# Reshaping a minibinder for a CZB domain

The target is a CZB domain-containing protein from Phaeovulum sp.; the sequence shown may be just one domain of it.

Target sequence: MFHNRKHDRISLAIDAHGSWRLALRRAITTGKMGKSVQNVADSHACILGAWLHGPEIDAAIRDTPAFRLIDRLHDEFHQASGEIAQLVEHGRLAEAEALLAGDWLAKSNCLLEALENWRGELGPARGAR

The site is largely helical, with nonpolar side chains in one region and several arginines in another. A 66-residue minibinder lies against it, built from two helices, helix 1 and helix 2.

Starting binder: QSLMEMSEEELDELMREVEENMEEKVEEYREEFPGVPEATVMEDLAHMLKMARAMRSFIRGVQQAQ

Computed backbone of the complex, before any changes:
Amino acid sequence: MFHNRKHDRISLAIDAHGSWRLALRRAITTGKMGKSVQNVADSHACILGAWLHGPEIDAAIRDTPAFRLIDRLHDEFHQASGEIAQLVEHGRLAEAEALLAGDWLAKSNCLLEALENWRGELGPARGAR
Amino acid sequence: QSLMEMSEEELDELMREVEENMEEKVEEYREEFPGVPEATVMEDLAHMLKMARAMRSFIRGVQQAQ
Repeated sequence: MFHNRKHDRISLAIDAHGSWRLALRRAITTGKMGKSVQNVADSHACILGAWLHGPEIDAAIRDTPAFRLIDRLHDEFHQASGEIAQLVEHGRLAEAEALLAGDWLAKSNCLLEALENWRGELGPARGAR
Repeated sequence: QSLMEMSEEELDELMREVEENMEEKVEEYREEFPGVPEATVMEDLAHMLKMARAMRSFIRGVQQAQ
């Protein structure tokens, strides 16, 4: 029925792609983390990370510079998230907000751009095959 | 539940639901956190939507390459 699909879809999108920004904003606003700093910083704990490191991706794609860039940017995104979480845990909320608007956003936008531009290769030669 | 397990139609519908429910999510967010400026709420939610779209593009690209 319609309501079952509707209730879970926004949560899936948030969990998979952007839940960290909302979760970090909540933590900054309330002064309390819902998850441990270690969990927030763990790039393997999210849906993207589980997929990036899982068996579903061919080694030929995994071993490319373009894919490795996404893996690195995703890890940096989670490290920046963990830094914000640590500031929240220590009550340094204004500094956490500054990171969310600054360094975290810059890293998130780098990841976003790399995801948008990914083509399975760095040039057209792979696409010709 | 893995994103690779979703059909292309299910993924498209998920993206449409996020876009169509933006106003409801803005209202829920503001009710939960009334001290957060509306502009900040809009920026947070717009960023989340942009990331969702980027993820969709990436997943589709990997699927096509394999």

All structures and outcomes here come from computational prediction of the interface, not from measurement. Each mutant is compared with the reference, the best design so far, which is initially the starting binder. Swaps are always in the binder.

## The arginine-rich surface

The first mutant, Tyr29→Glu in helix 1, leaves predicted binding essentially unchanged. The tyrosine lies against target Leu22, whereas the glutamate forms a salt bridge with target Arg26. One interaction seems to pay for the other, and the reference stays.

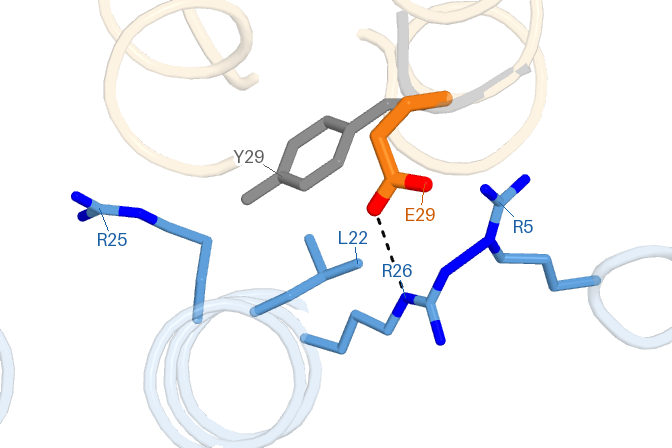
Tyr29→Glu near target Leu22, Arg25 and Arg26, with the old side chain gray, the new one orange and target residues blue. Throughout, dashed lines are the polar contacts of just the one model drawn; the description keeps to bonds found in a majority of the models.

Combining Lys25→Leu, Phe33→Pro and His47→Pro is predicted to weaken binding. The binder shifts, and position 25 trades target Ile10 for Ser19 and Leu22. Loop position 33 gives up target Arg26 and Thr29, while position 47 loses its packing on target Trp104 and its hydrogen bond to Ser108. Proline may also distort helix 2, though no swap is tested alone.

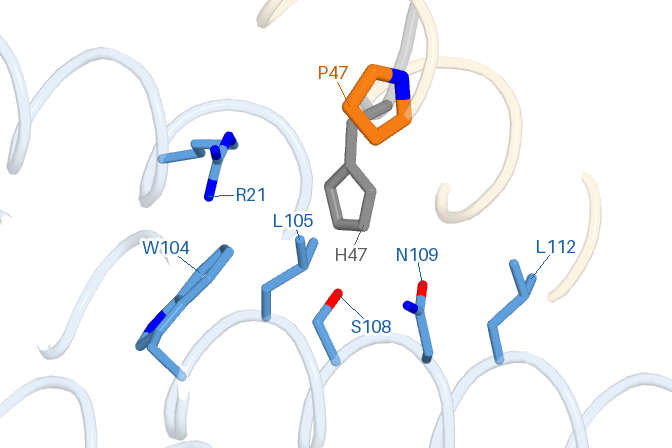
His47→Pro beside target Arg21, Trp104 and Ser108.

## The hydrophobic pocket and its surroundings

Phe58→Asn ranks far lower, and the complex can no longer be modelled with confidence. From helix 2, the phenylalanine fills a pocket lined by target Leu48, Trp51, Leu52, Phe67, Ile70, Leu115 and Trp118. A small polar amide would probably leave space empty and bury hydrogen-bonding groups without partners.

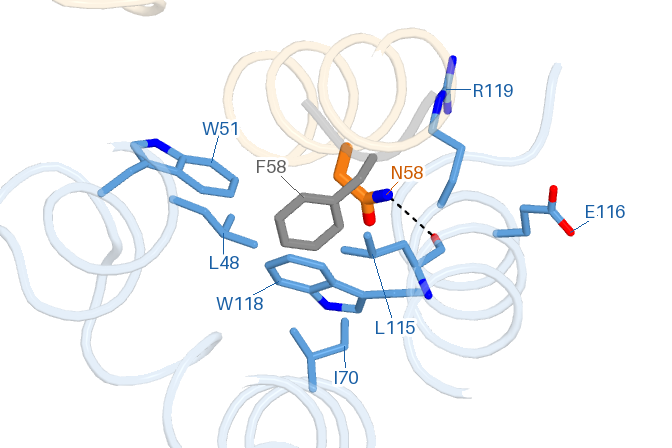
Phe58→Asn among target Leu48, Trp51, Ile70, Leu115 and Trp118.

With Val18→Ile, Val26→Ala and Val62→Leu, computed binding goes up, and this mutant becomes the reference. The binder settles into a different position. Leu62 keeps target Trp118 and exchanges Trp51 for Ile57, Ile18 grazes target Ile14 instead of packing on Ile10, and position 26 has no lasting contact either way. The backbone of binder Leu3 gains a hydrogen bond to target Glu56. The longer leucine may suit the nonpolar pocket rim, but the gain belongs to the set.

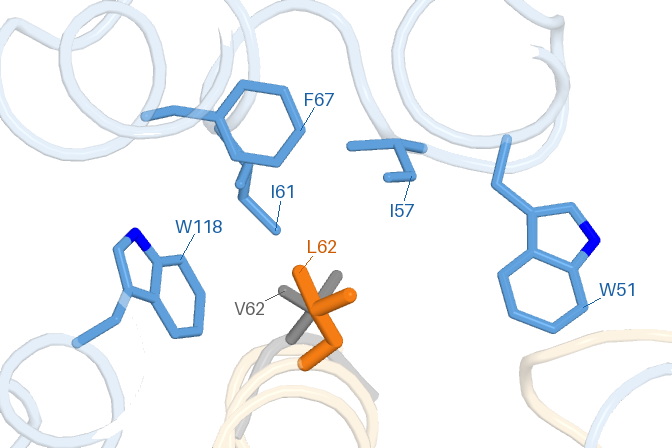
Val62→Leu near target Trp51, Ile57 and Trp118.

Predicted binding is reduced by Glu8→Gln, Asn21→Glu and Ser57→Arg, so they are dropped. Positions 8 and 21 in helix 1 make no persistent contact before or after. Ser57 packs against target Glu116 and hydrogen-bonds to Arg119, while its replacement only brushes Glu116. A long positive side chain may fit poorly beside the target's arginine.

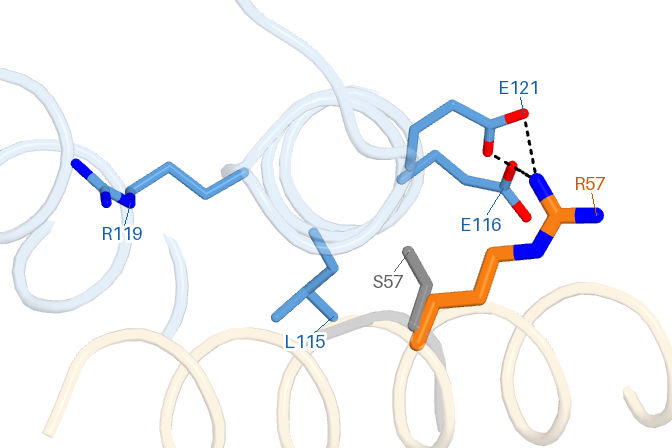
Ser57→Arg beside target Glu116 and Arg119.

The mutant carrying Phe33→Tyr, Ala52→Glu and Leu62→Tyr is computed to be unfavorable. Tyr62 reaches more of the pocket rim and hydrogen-bonds to the backbone of target Glu56 and Asp58. However, Tyr33 lacks the phenylalanine's contacts with target Arg25 and Thr29, and Glu52 approaches the like charge of target Asp15. Repulsion is one plausible cost.

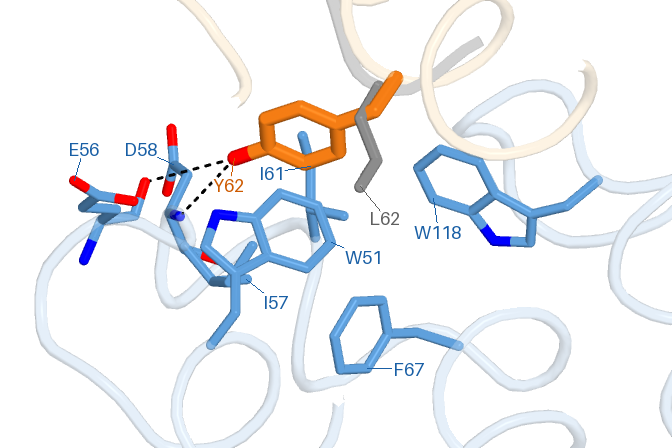
Leu62→Tyr near target Trp51, Glu56, Asp58 and Trp118.

Ala54→Tyr, Phe58→Val and Ile59→Ala together are predicted to weaken binding severely, with no reliable placement of the binder. In the reference, Ala54 sits against target Leu112 and Leu115, Phe58 occupies the pocket, and Ile59 meets target Ile14. Tyrosine may crowd the first spot while the smaller residues underfill the others.

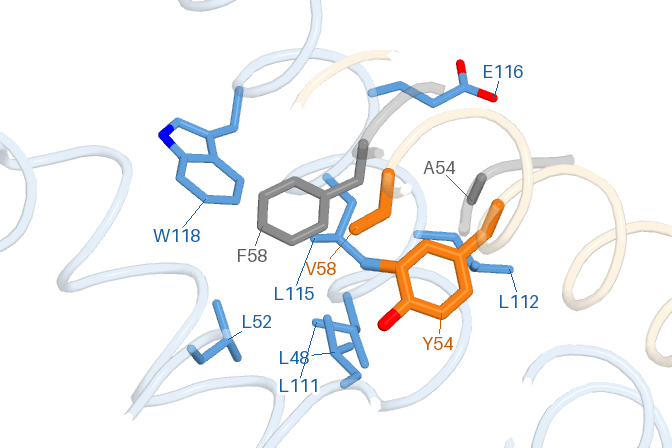
Phe58→Val and Ala54→Tyr near target Leu48, Leu112, Leu115 and Trp118.

Computed binding goes down with Ser2→Phe, Tyr29→Ser and Phe58→Tyr. Phe2 finds target Arg9 and Ile47, but Ser29 forfeits the tyrosine's packing on target Leu22 and Arg25. Tyr58 stays in the pocket, though it loses target Leu48. Its hydroxyl may be awkward in nonpolar surroundings, but the accompanying swaps leave that unproven.

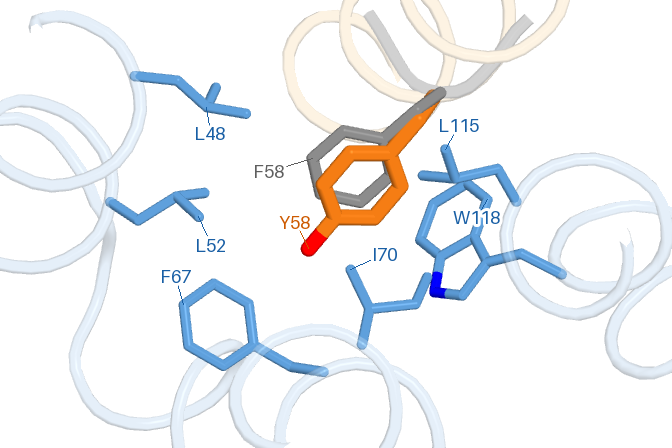
Phe58→Tyr among target Leu48, Leu52, Ile70, Leu115 and Trp118.

A mutant with Glu10→Asn, Tyr29→Ile and Leu62→Glu ranks much lower and yields no dependable model of the complex. In the reference, Glu10 pairs with target Lys6 and hydrogen-bonds to His7, Tyr29 covers target Leu22 and Arg25, and Leu62 rests on target Ile57 and Trp118. Placing a charge on that nonpolar rim is probably costly, although the other swaps may contribute.

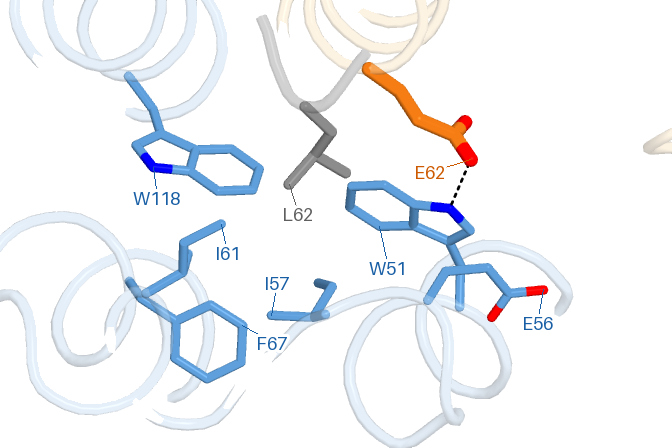
Leu62→Glu near target Trp51, Ile57 and Trp118.

Val36→Met, Ile59→Val and Leu62→Tyr also reduce predicted binding. Met36 packs on target Arg25, which the valine only skims, and Tyr62 again spreads across the rim. Meanwhile Val59 falls short of target Ile14, and binder Met55 loses target Ala13 and His17. Both Tyr62 mutants lose the bond from binder Leu3 to target Glu56, suggesting that the ring's added contacts come at a price.

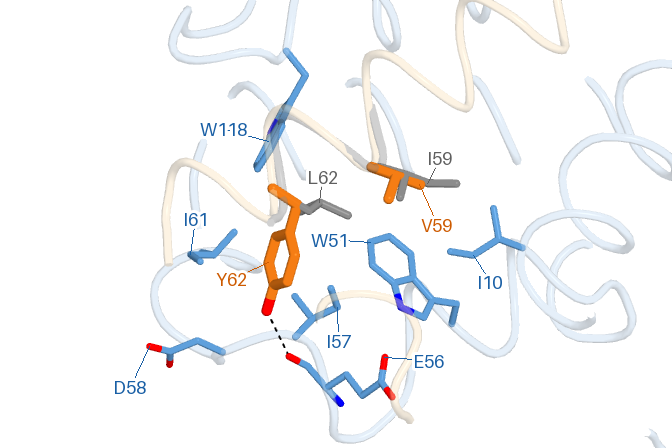
Leu62→Tyr and Ile59→Val near target Ile10, Trp51, Ile57 and Trp118.

## The amino-terminal segment

On its own, Glu8→Gln leaves predicted binding about the same, and the reference is kept. Neither side chain holds on to the target. The earlier decline involving this swap therefore more likely arises from Asn21→Glu, Ser57→Arg or both. Binder Ser57 loses its bond to target Arg119 here too, so that bond appears dispensable.

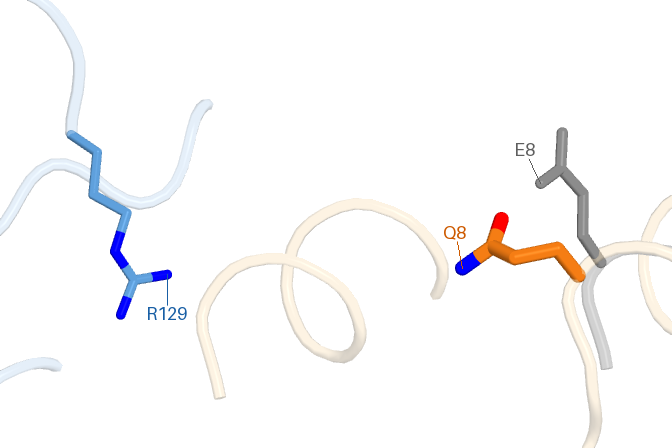
Glu8→Gln with target Arg129.

The combination of Leu3→Met, Glu10→Val and Glu32→Ser ranks lower. Met3 retains target Trp51 but loses Ile57 and the backbone bond to Glu56. Val10 and Ser32 give up the salt bridges to target Lys6 and Arg26, respectively. Removing acids that face positive charges is a reasonable explanation, though not an isolated one.

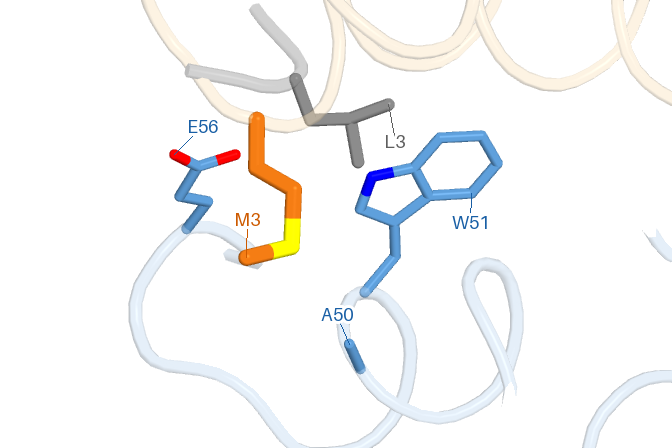
Leu3→Met near target Trp51 and Glu56, with the old binder overlaid on the new pose.

## The middle of helix 2 and the periphery

The single swap Asp44→Asn is computed to be unfavorable. The aspartate forms salt bridges with target Arg21 and Arg25. The asparagine instead hydrogen-bonds to the backbone of target Gly18 and Leu22, the binder moves, and its Glu32 separates from target Arg26. Because the two side chains are similar in size, the negative charge is probably what matters.

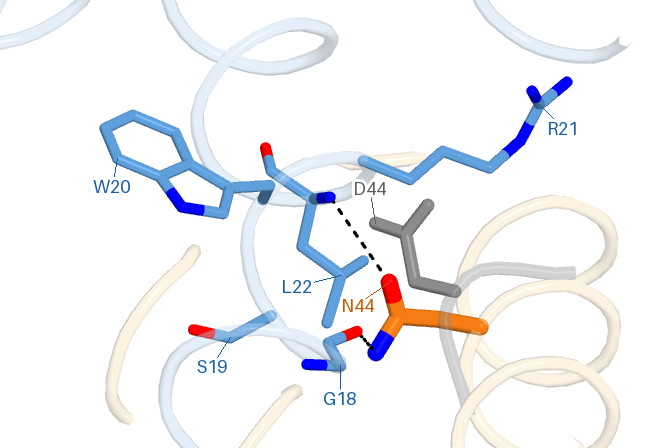
Asp44→Asn near target Gly18, Arg21 and Leu22, with the old binder overlaid on the new pose.

Predicted binding is reduced in the mutant with Ile18→Val, Met22→Gln and Gln64→Ala. Position 18, now back to its original residue, loses a light touch on target Ile14, and position 64 loses one on target Arg129. Position 22 has no stable contact in either form. These small changes explain little, though binder Met55 also slips off target Ala13 and His17.

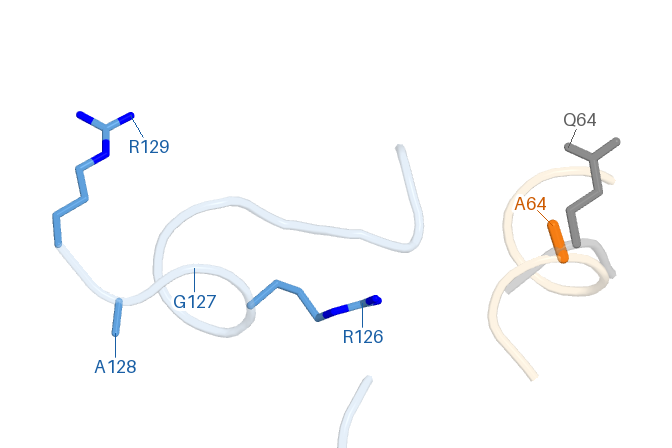
Gln64→Ala near target Arg126 and Arg129.

Leu49→Lys is predicted to strengthen binding, and the mutant becomes the reference. Neither residue makes a sustained target contact, so the effect is presumably indirect. Binder Met22 now packs on target Gly18, and binder Tyr29 adds packing on target Arg26 and a hydrogen bond to Thr29, while some other contacts fade. The contacts do not reveal how lysine brings this about.

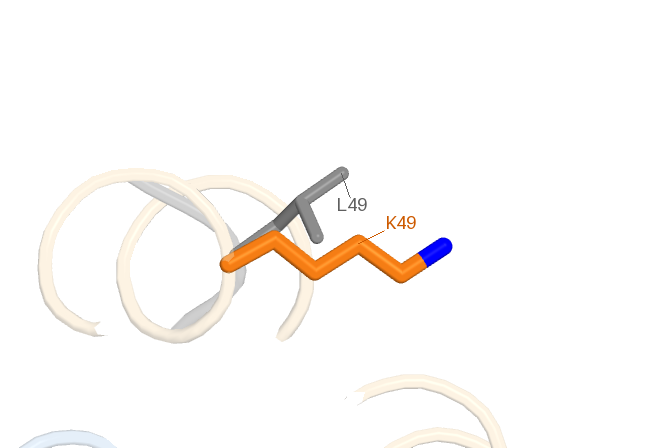
Leu49→Lys, with no target residue close enough to be drawn.

With Tyr29→Gln, Thr40→Glu and Gln66→Tyr, computed binding goes down. Gln29 bonds to the backbone of target Leu22 but loses Arg25 and Thr29. Glu40 turns packing on target Arg25 into a salt bridge, yet lies near the like charge of target Glu97. At the binder's tip, Tyr66 keeps the bonds to the backbone of target Glu56 and Asp58 but loses Ile57. The new polar contacts apparently do not offset these costs.

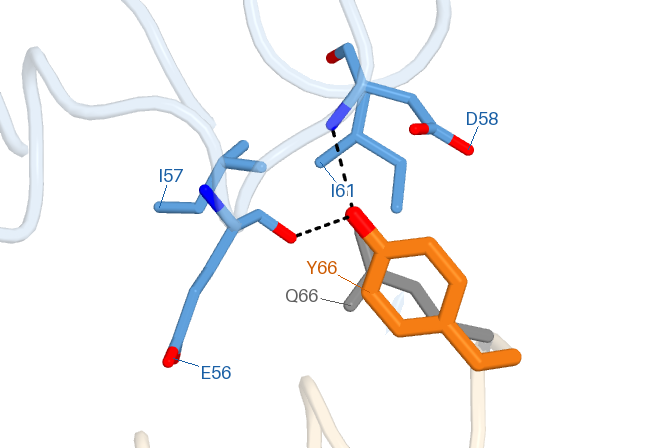
Gln66→Tyr beside target Glu56, Ile57, Asp58 and Ile61.

## The assembled interface

The best design carries Val18→Ile, Val26→Ala, Leu49→Lys and Val62→Leu. It ranks far higher than the starting binder, and its interface is predicted with confidence.

Final binder: QSLMEMSEEELDELMREIEENMEEKAEEYREEFPGVPEATVMEDLAHMKKMARAMRSFIRGLQQAQ

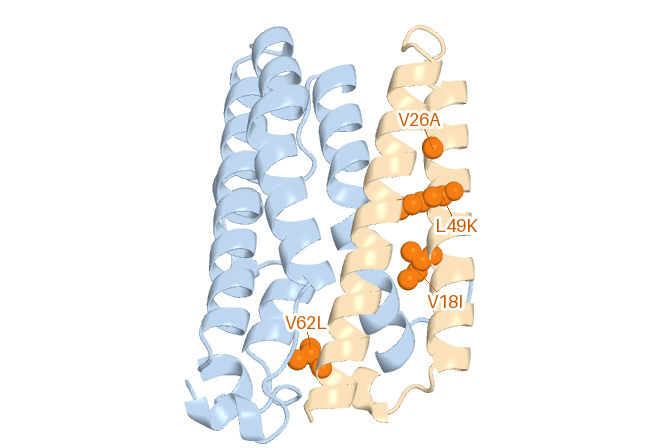
The final complex, with the target pale blue, the binder pale orange and side chains that differ from the start as orange spheres.

## What the target wants

The predictions favor phenylalanine at binder position 58, filling the pocket around target Leu52, Ile70, Leu115 and Trp118. A small polar residue there is strongly disfavored. Nearby, they favor leucine at 62, isoleucine at 59 and alanine at 54, although that evidence comes from combined swaps. Binder Met48, Met51 and Met55, never varied, extend the nonpolar face.

Along the arginine-rich surface, the predictions favor an acid at binder position 44, facing target Arg21 and Arg25. Binder Glu32 pairs with target Arg26, and binder His47 bonds to target Ser108. Tyrosine serves well at 29, with glutamate comparable in the starting design. Away from direct contact, lysine is preferred to leucine at 49.

The changes to avoid are shrinking the pocket's anchor and neutralizing binder Asp44. Less certainly, the predictions also argue against charge or tyrosine at 62, proline within helix 2, and acids placed beside target Asp15 or Glu97.